Q: What are the starting sequences, and how does the binder sit?

A: The target is a polyketide cyclase/dehydrase from Sphingomonadales: MEQIRIVRSDPVAIAASREAVWAILTDLPNYHLWNPLSARIESTLEPGAKVRLWVNNAGITGKVEIFEHRLVEKQPPRHIAWAYEEGEVRTRRDQYLEAVPDGCIYTTSDTFFGPLADPMMDQMGEAIYQSFNALARSLKQYAESRVG

The starting design is a 68-residue minibinder: GTRFERWLIRVIRTLAEAHPGWGAEELEAATGELARMYNAVIPDPEVPKTGEDQARLIRRLVREHLAQ

A model of the two together, with the target as the first chain:
């Protein structure tokens, strides 16, 4: 049976409509204004499109890693996902928005599949959790600053 | 070894078990991809500072694995 491991951010309440936050999440050219993990993501966001992520290296200042994903889910304004399935490494990034009376709740997760899921999660899971929480807090601050 | 080296050894073992027919080239390529993911996520000062040095480390660890 295939191993599956998931790391998930804490849920973050955002005082902006789900639709306003969705617009930010799909406004890829402006990611550099808020996204501390990946300042540059390129995609048409059409079904099956490539999604290229430029990810800042955690250990070497100024070095950027590029990972090519594919869009696998887009349900405006509540859910978007892209997957990395190159070779033996299989991951999926999900982002969710849930509407609540005073705005929305954002969560995001990485899922690792296959025989490398345990080695990856054991080594990297805590760092990813912290990075996702930092990203979610930054999104909250950015989204709330734009409410006018 | 370092934290990074110990993890790479585990990765190589896992890949070899999943792919009994792979040789050095396949193991090196897949391990290199995992190393890039580690580099993106973990602020580890003991990781080799150049891509060339990292590739050399991976080749050594793969050769050591296959020699067992």
């Amino acid at each position: 049976m295939e191993q599956i491991r998931i790391v998930r951010s804490d849920p973050v309440a955002i005082a902006a409509s789900r639709e306003a936050v969705w617009a930010i999440l799909t406004d890829l050219p402006n990611y550099h204004l808020w996204n501390p993990l990946s300042a540059r993501i390129e995609s048409t966001l059409e079904p099956g499109a490539k999604v290229r992520l430029w990810v800042n290296n955690a250990g070497i200042t100024g070095k950027v890693e590029i990972f090519e994903h594919r869009l696998v889910e887009k349900q405006p304004p509540r859910h978007i996902a892209w997957a990395y399935e190159e070779g033996e490494v299989r991951t999926r990034r999900d982002q969710y928005l849930e509407a609540v009376p005073d705005g929305c709740i954002y969560t995001t997760s990485d899922t690792f599949f296959g025989p490398l899921a345990d080695p990856m999660m054991d080594q990297m899971g805590e760092a990813i959790y912290q990075s996702f929480n930092a990203l979610a807090r930054s999104l909250k601050q950015y989204a709330e600053s734009r409410v006018g | 070894g370092t934290r990074f080296e110990r993890w790479l050894i585990r990765v190589i073992r896992t890949l070899a078990e999943a792919h009994p027919g792979w040789g050095a080239e396949e193991l090196e390529a897949a391990t290199g991809e995992l190393a890039r993911m580690y580099n993106a996520v973990i602020p580890d000062p003991e990781v080799p500072k150049t891509g060339e040095d990292q590739a050399r480390l991976i080749r050594r660890l793969v050769r050591e694995h296959l020699a067992q």

All structures and binding effects here are computed, not measured. The binder's first helix lays Trp7, Arg10, Thr14 and Leu15 along the target stretch from Pro115 to Met124. Its second helix brings Leu34, Met37 and Val41 against a hydrophobic patch that includes target Phe67, Val89, Met120 and Met124, while binder Arg36 pairs with target Glu65. This design is the first template, the best so far against which each mutant is compared.

Q: How does Y38R/N39I change binding?

A: It is predicted to erode binding severely. Arg38 keeps the old tyrosine's contact with target Gln123 and adds Met124. Ile39 touches target Ile60, but the backbone hydrogen bonds that Asn39 makes to target Asn57 and Ala58 disappear. That loss may matter, though the two mutations cannot be separated.

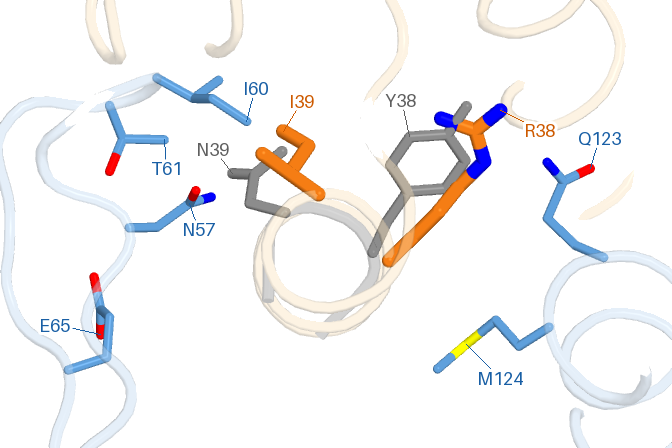
Y38R/N39I near target Asn57, Ile60, Gln123 and Met124, with old side chains gray, new ones orange and target residues blue. The close-ups each come from a single predicted structure, whose polar contacts are dashed; some don't hold up in repeat predictions, and the text doesn't count them.

Q: What is the consequence of T14S?

A: Decline, and a large one in the prediction. Thr14, in the first helix, rests on target Pro115 and Leu116. Serine lacks its methyl group and only grazes target Gln123 as the binder shifts. That methyl probably helps seat the helix.

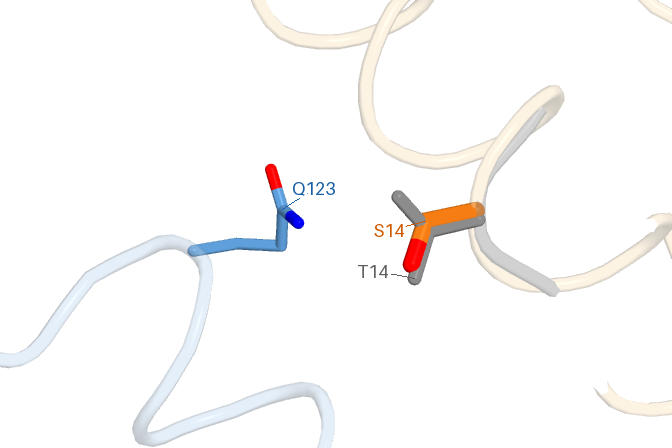
T14S near target Gln123, with the old binder laid onto the new pose.

Q: Does binding go down after R10N/T14Y?

A: Yes, predicted binding falls sharply. Asn10 loses the arginine's salt bridge to target Asp122 and its contact with Pro119. Tyr14 reaches both of those target residues, but leaves Pro115 and Leu116, and the binder shifts. Its new hydrogen bond to Asp122 apparently cannot compensate.

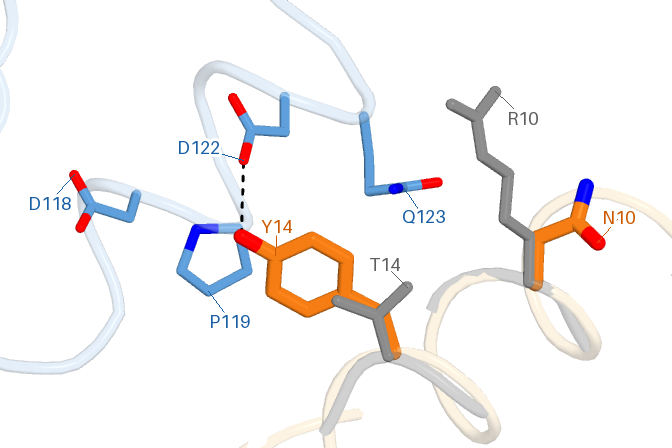
R10N/T14Y near target Pro119, Asp122 and Gln123, with the old binder laid onto the new pose.

Q: Briefly, what does L15E do?

A: It greatly weakens predicted binding, and no reliable placement emerges. Leu15 lies against target Glu88 and Leu116. A glutamate there would face both a like charge and a greasy side chain, a plausible reason.

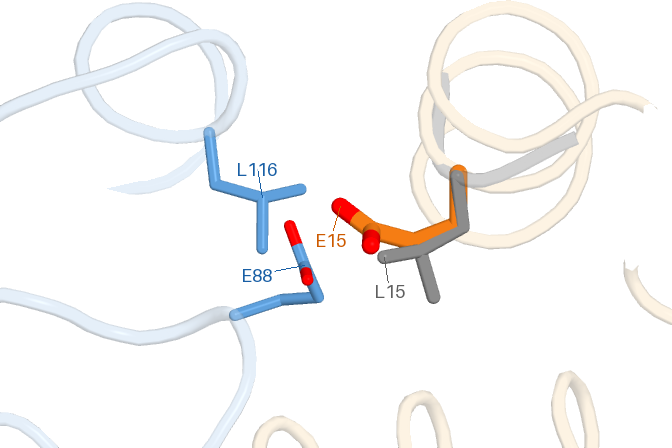
L15E near target Glu88 and Leu116, with the mutant laid onto the template's pose.

Q: How would you sum up R36I/V41D?

A: A steep predicted decline. Ile36 still touches target Glu65 and Phe67, but loses the arginine's salt bridge and its hydrogen bond to the backbone of target Ile66. Asp41 puts a charge against target Met124 and gives up the valine's contact with Ile128. Either mutation could be costly.

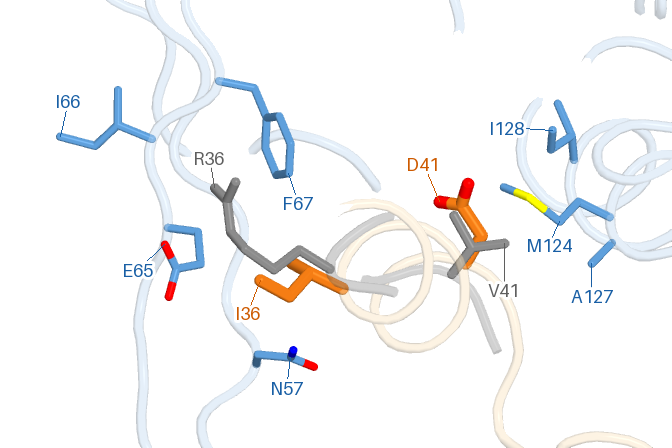
R36I/V41D near target Glu65, Ile66, Phe67, Met124 and Ile128.

Q: Is binding lower with A40M?

A: Yes, much lower in the prediction. Ala40 sits against target Phe67 and shares a backbone hydrogen bond with target Ala58. Methionine loses both and reaches target Val55 instead, suggesting too little room for a long side chain.

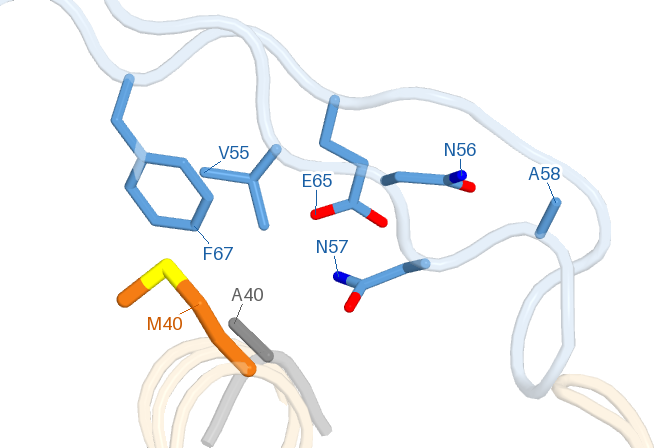
A40M near target Val55, Ala58 and Phe67.

Q: What effect does K49R have?

A: It leaves predicted binding about as is. Lys49, in a binder loop, just brushes target Ile60, and arginine brushes Gly59 through Thr61. Swapping positive side chains at the fringe seems to matter little, so the template stays.

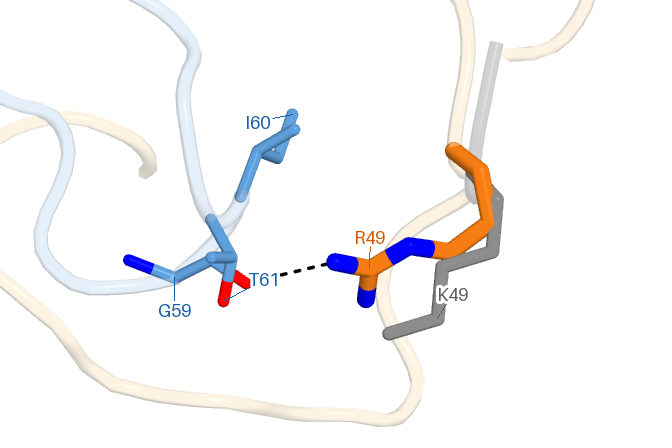
K49R near target Gly59, Ile60 and Thr61.

Q: What is the short verdict on A18L/R36E?

A: A large predicted loss. Leu18 touches target Pro115 just as alanine does. Glu36 gains a hydrogen bond to target Asn57, but replaces the salt bridge with a negative charge beside target Glu65. Repulsion is the likelier culprit, although it is not isolated here.

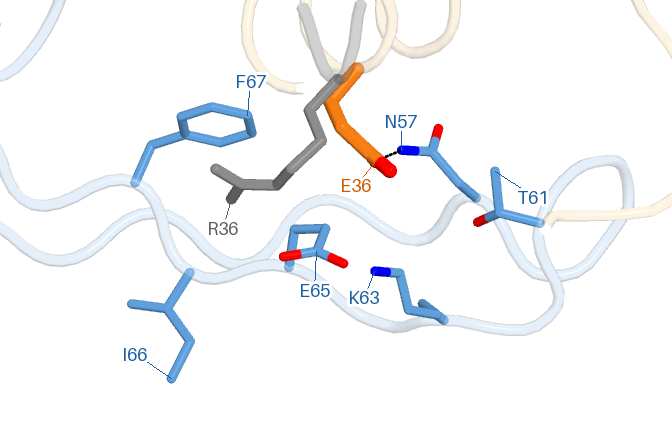
R36E near target Asn57, Glu65 and Phe67.

Q: Does G1R/M37F reduce binding?

A: Yes, it is predicted to. Binder position 1 has no lasting target contact either way. Phe37 keeps the methionine's contacts with target Phe67 and Val89, and trades Tyr84 for Thr91 and Met120. The binder shifts, and its Trp7 and Arg10 lose their contacts with target Pro119, so the ring may fit only at the first helix's expense.

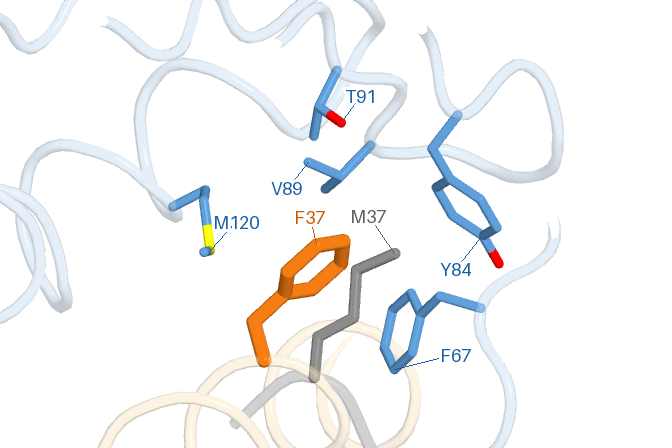
M37F near target Phe67, Tyr84, Val89, Thr91 and Met120.

Q: How does L34K/I42Y alter binding?

A: Predicted binding drops steeply, with no trustworthy pose. Leu34 lies among target Val89, Leu116 and Met120, a poor home for lysine's charge. Ile42 touches target Met124, where tyrosine might be too bulky. Neither explanation can be singled out.

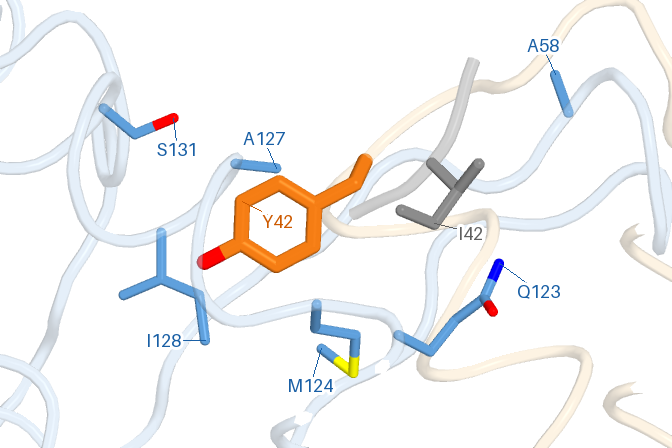
I42Y near target Met124, Ala127 and Ile128.

Q: What is the result for W7F?

A: Improvement, as predicted. Trp7 hydrogen-bonds to the backbone of target Pro119 and touches Gln123 and Met124. Phe7 gives up that bond and rests on Pro119 and Gln123, while binder Met37 gains target Thr91. The smaller ring may settle more easily, though the contacts do not clearly explain the gain. This mutant becomes the template.

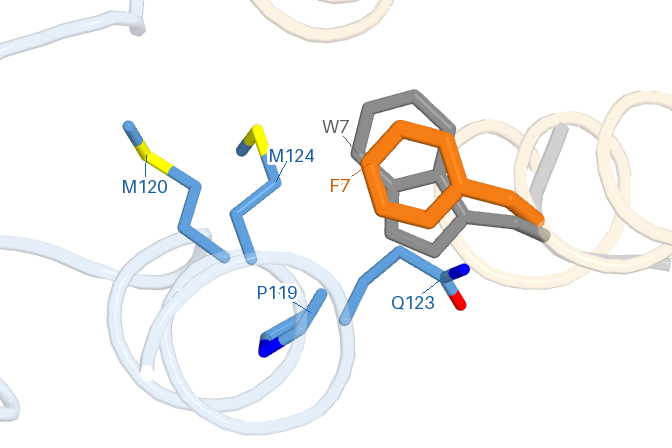
W7F near target Pro119, Met120, Gln123 and Met124.

Q: On that template, does R36Y/P43F lower binding?

A: Yes, heavily, according to the prediction. Tyr36 lies against target Val55 and Phe67, forfeiting the arginine's salt bridge to Glu65 and hydrogen bonds to Ile66 and Tyr84. In the binder's loop, Phe43 loses the proline's contact with target Ala58 and finds no stable partner. Both losses could contribute.

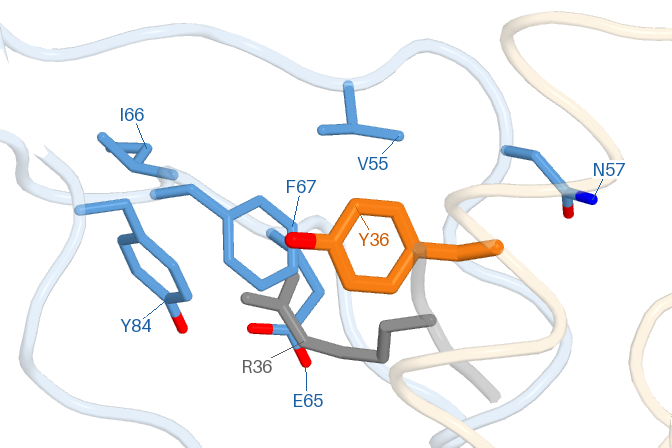
R36Y near target Val55, Glu65, Ile66, Phe67 and Tyr84.

Q: What does V41F do?

A: It erodes predicted binding. Val41, at the end of the second helix, fits against target Met124 and Ile128. Phenylalanine keeps Ile128 but trades Met124 for the target's Leu37, and binder Met37 loses target Thr91. Extra bulk seems to disturb the fit.

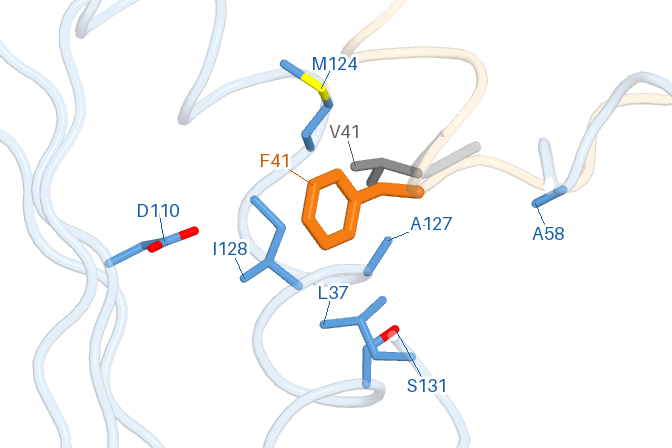
V41F near target Leu37, Met124 and Ile128.

Q: What is the verdict on L34A/M37Y?

A: A predicted improvement. Ala34 withdraws from the leucine's patch, only skimming target Val89 and Met120. Tyr37 keeps the methionine's contacts with target Val89, Thr91, Met120 and Met124, adds Phe67, and hydrogen-bonds to His69. Binder Phe7 moves onto target Met120 and Met124. Tyrosine's hydroxyl offers something the earlier phenylalanine lacks, and alanine may make room, but the gain belongs to the pair. Both join Phe7 in the template.

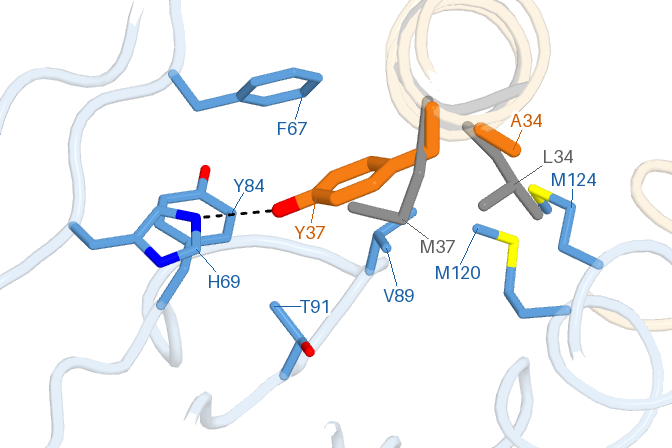
L34A/M37Y near target Phe67, His69, Val89, Thr91, Met120 and Met124.

Q: Does binding fall with F7Y/R36L?

A: Yes, the predicted fall is large. Tyr7 touches the same target residues as phenylalanine: Met120, Gln123 and Met124. Leu36 lies against target Val55, Glu65 and Phe67, without the arginine's salt bridge or hydrogen bond, and the binder shifts. Losing arginine is the more obvious suspect, but the added hydroxyl is not cleared.

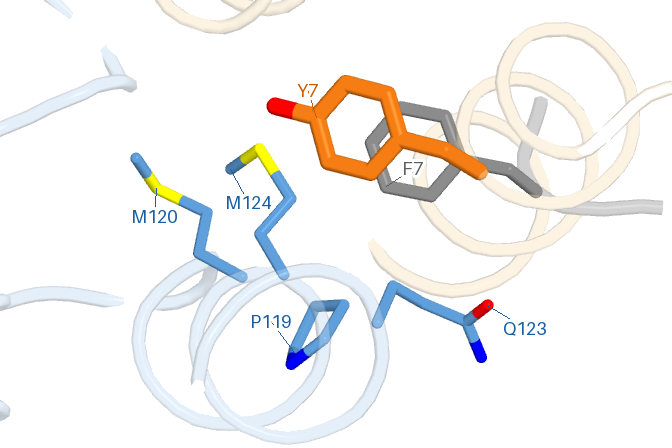
F7Y near target Met120, Gln123 and Met124.

Q: How does L15M/P43K affect binding?

A: Predicted binding is essentially unchanged. Met15 keeps the leucine's contacts with target Glu88 and Leu116 and adds Pro115, apparently filling the same hydrophobic role. Lys43 hydrogen-bonds to target Asn57, which proline hardly reaches. Neither mutation is carried forward.

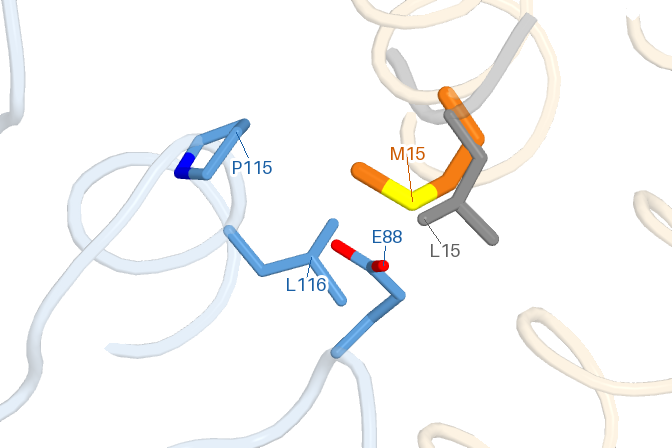
L15M near target Glu88, Pro115 and Leu116.

Q: And the net effect of A30D/A34L?

A: None to speak of, in the prediction. Ala30 touches target Glu88, and Asp30 hydrogen-bonds to that residue's backbone. Leu34 regains its packing against target Val89, Leu116 and Met120, while binder Phe7 loses Met120 and Met124. Tyr37 thus seems compatible with either residue at 34, although Asp30 clouds the comparison. The template stays.

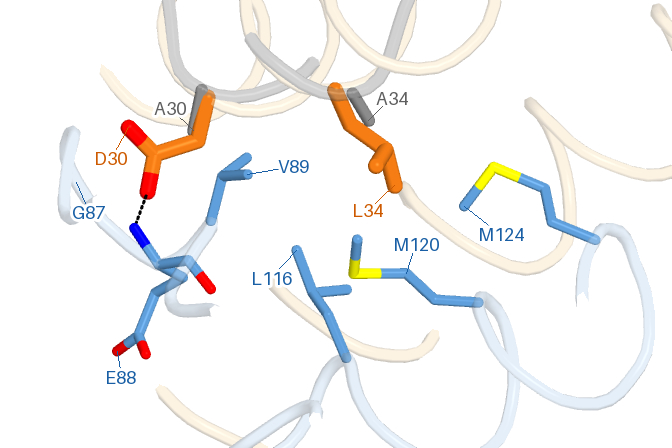
A30D/A34L near target Glu88, Val89, Leu116 and Met120.

Q: Which design is best overall?

A: The one carrying W7F/L34A/M37Y, which has a confidently modelled interface and is predicted to bind far better than the start.

Its sequence is: GTRFERFLIRVIRTLAEAHPGWGAEELEAATGEAARYYNAVIPDPEVPKTGEDQARLIRRLVREHLAQ

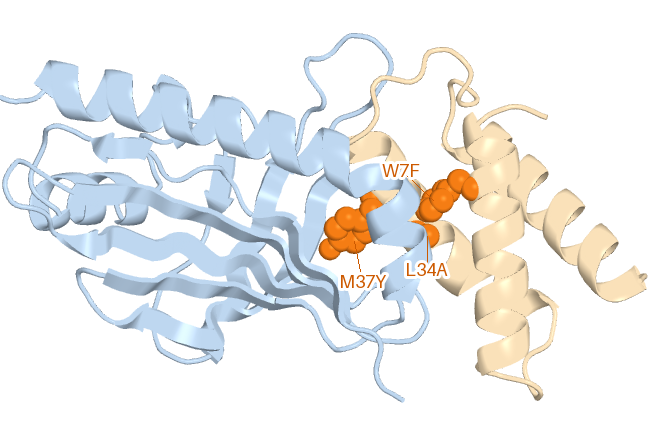
The final complex, with the target pale blue, the binder pale orange and side chains that differ from the start as orange spheres.

Q: What does this target want from a binder?

A: The predictions favor closely fitted hydrophobic packing with a few polar anchors. On the binder's first helix, that means phenylalanine at 7 against target Met120 and Met124, threonine at 14 on target Pro115 and Leu116, and leucine or methionine at 15. Arg10 supplies a salt bridge to target Asp122.

On the second helix, they favor Tyr37, which reaches through the hydrophobic patch to target His69, with alanine or leucine at 34. Ala40 and Val41 are best left compact. Arg36 is worth keeping opposite target Glu65: every mutant replacing it fares far worse, though each carries a second mutation.

The predictions argue against serine at 14, glutamate at 15 and extra bulk at 40 or 41, and less directly against charges at 34 or 41. Added contacts alone are a poor guide, since several mutants gain some while losing predicted binding.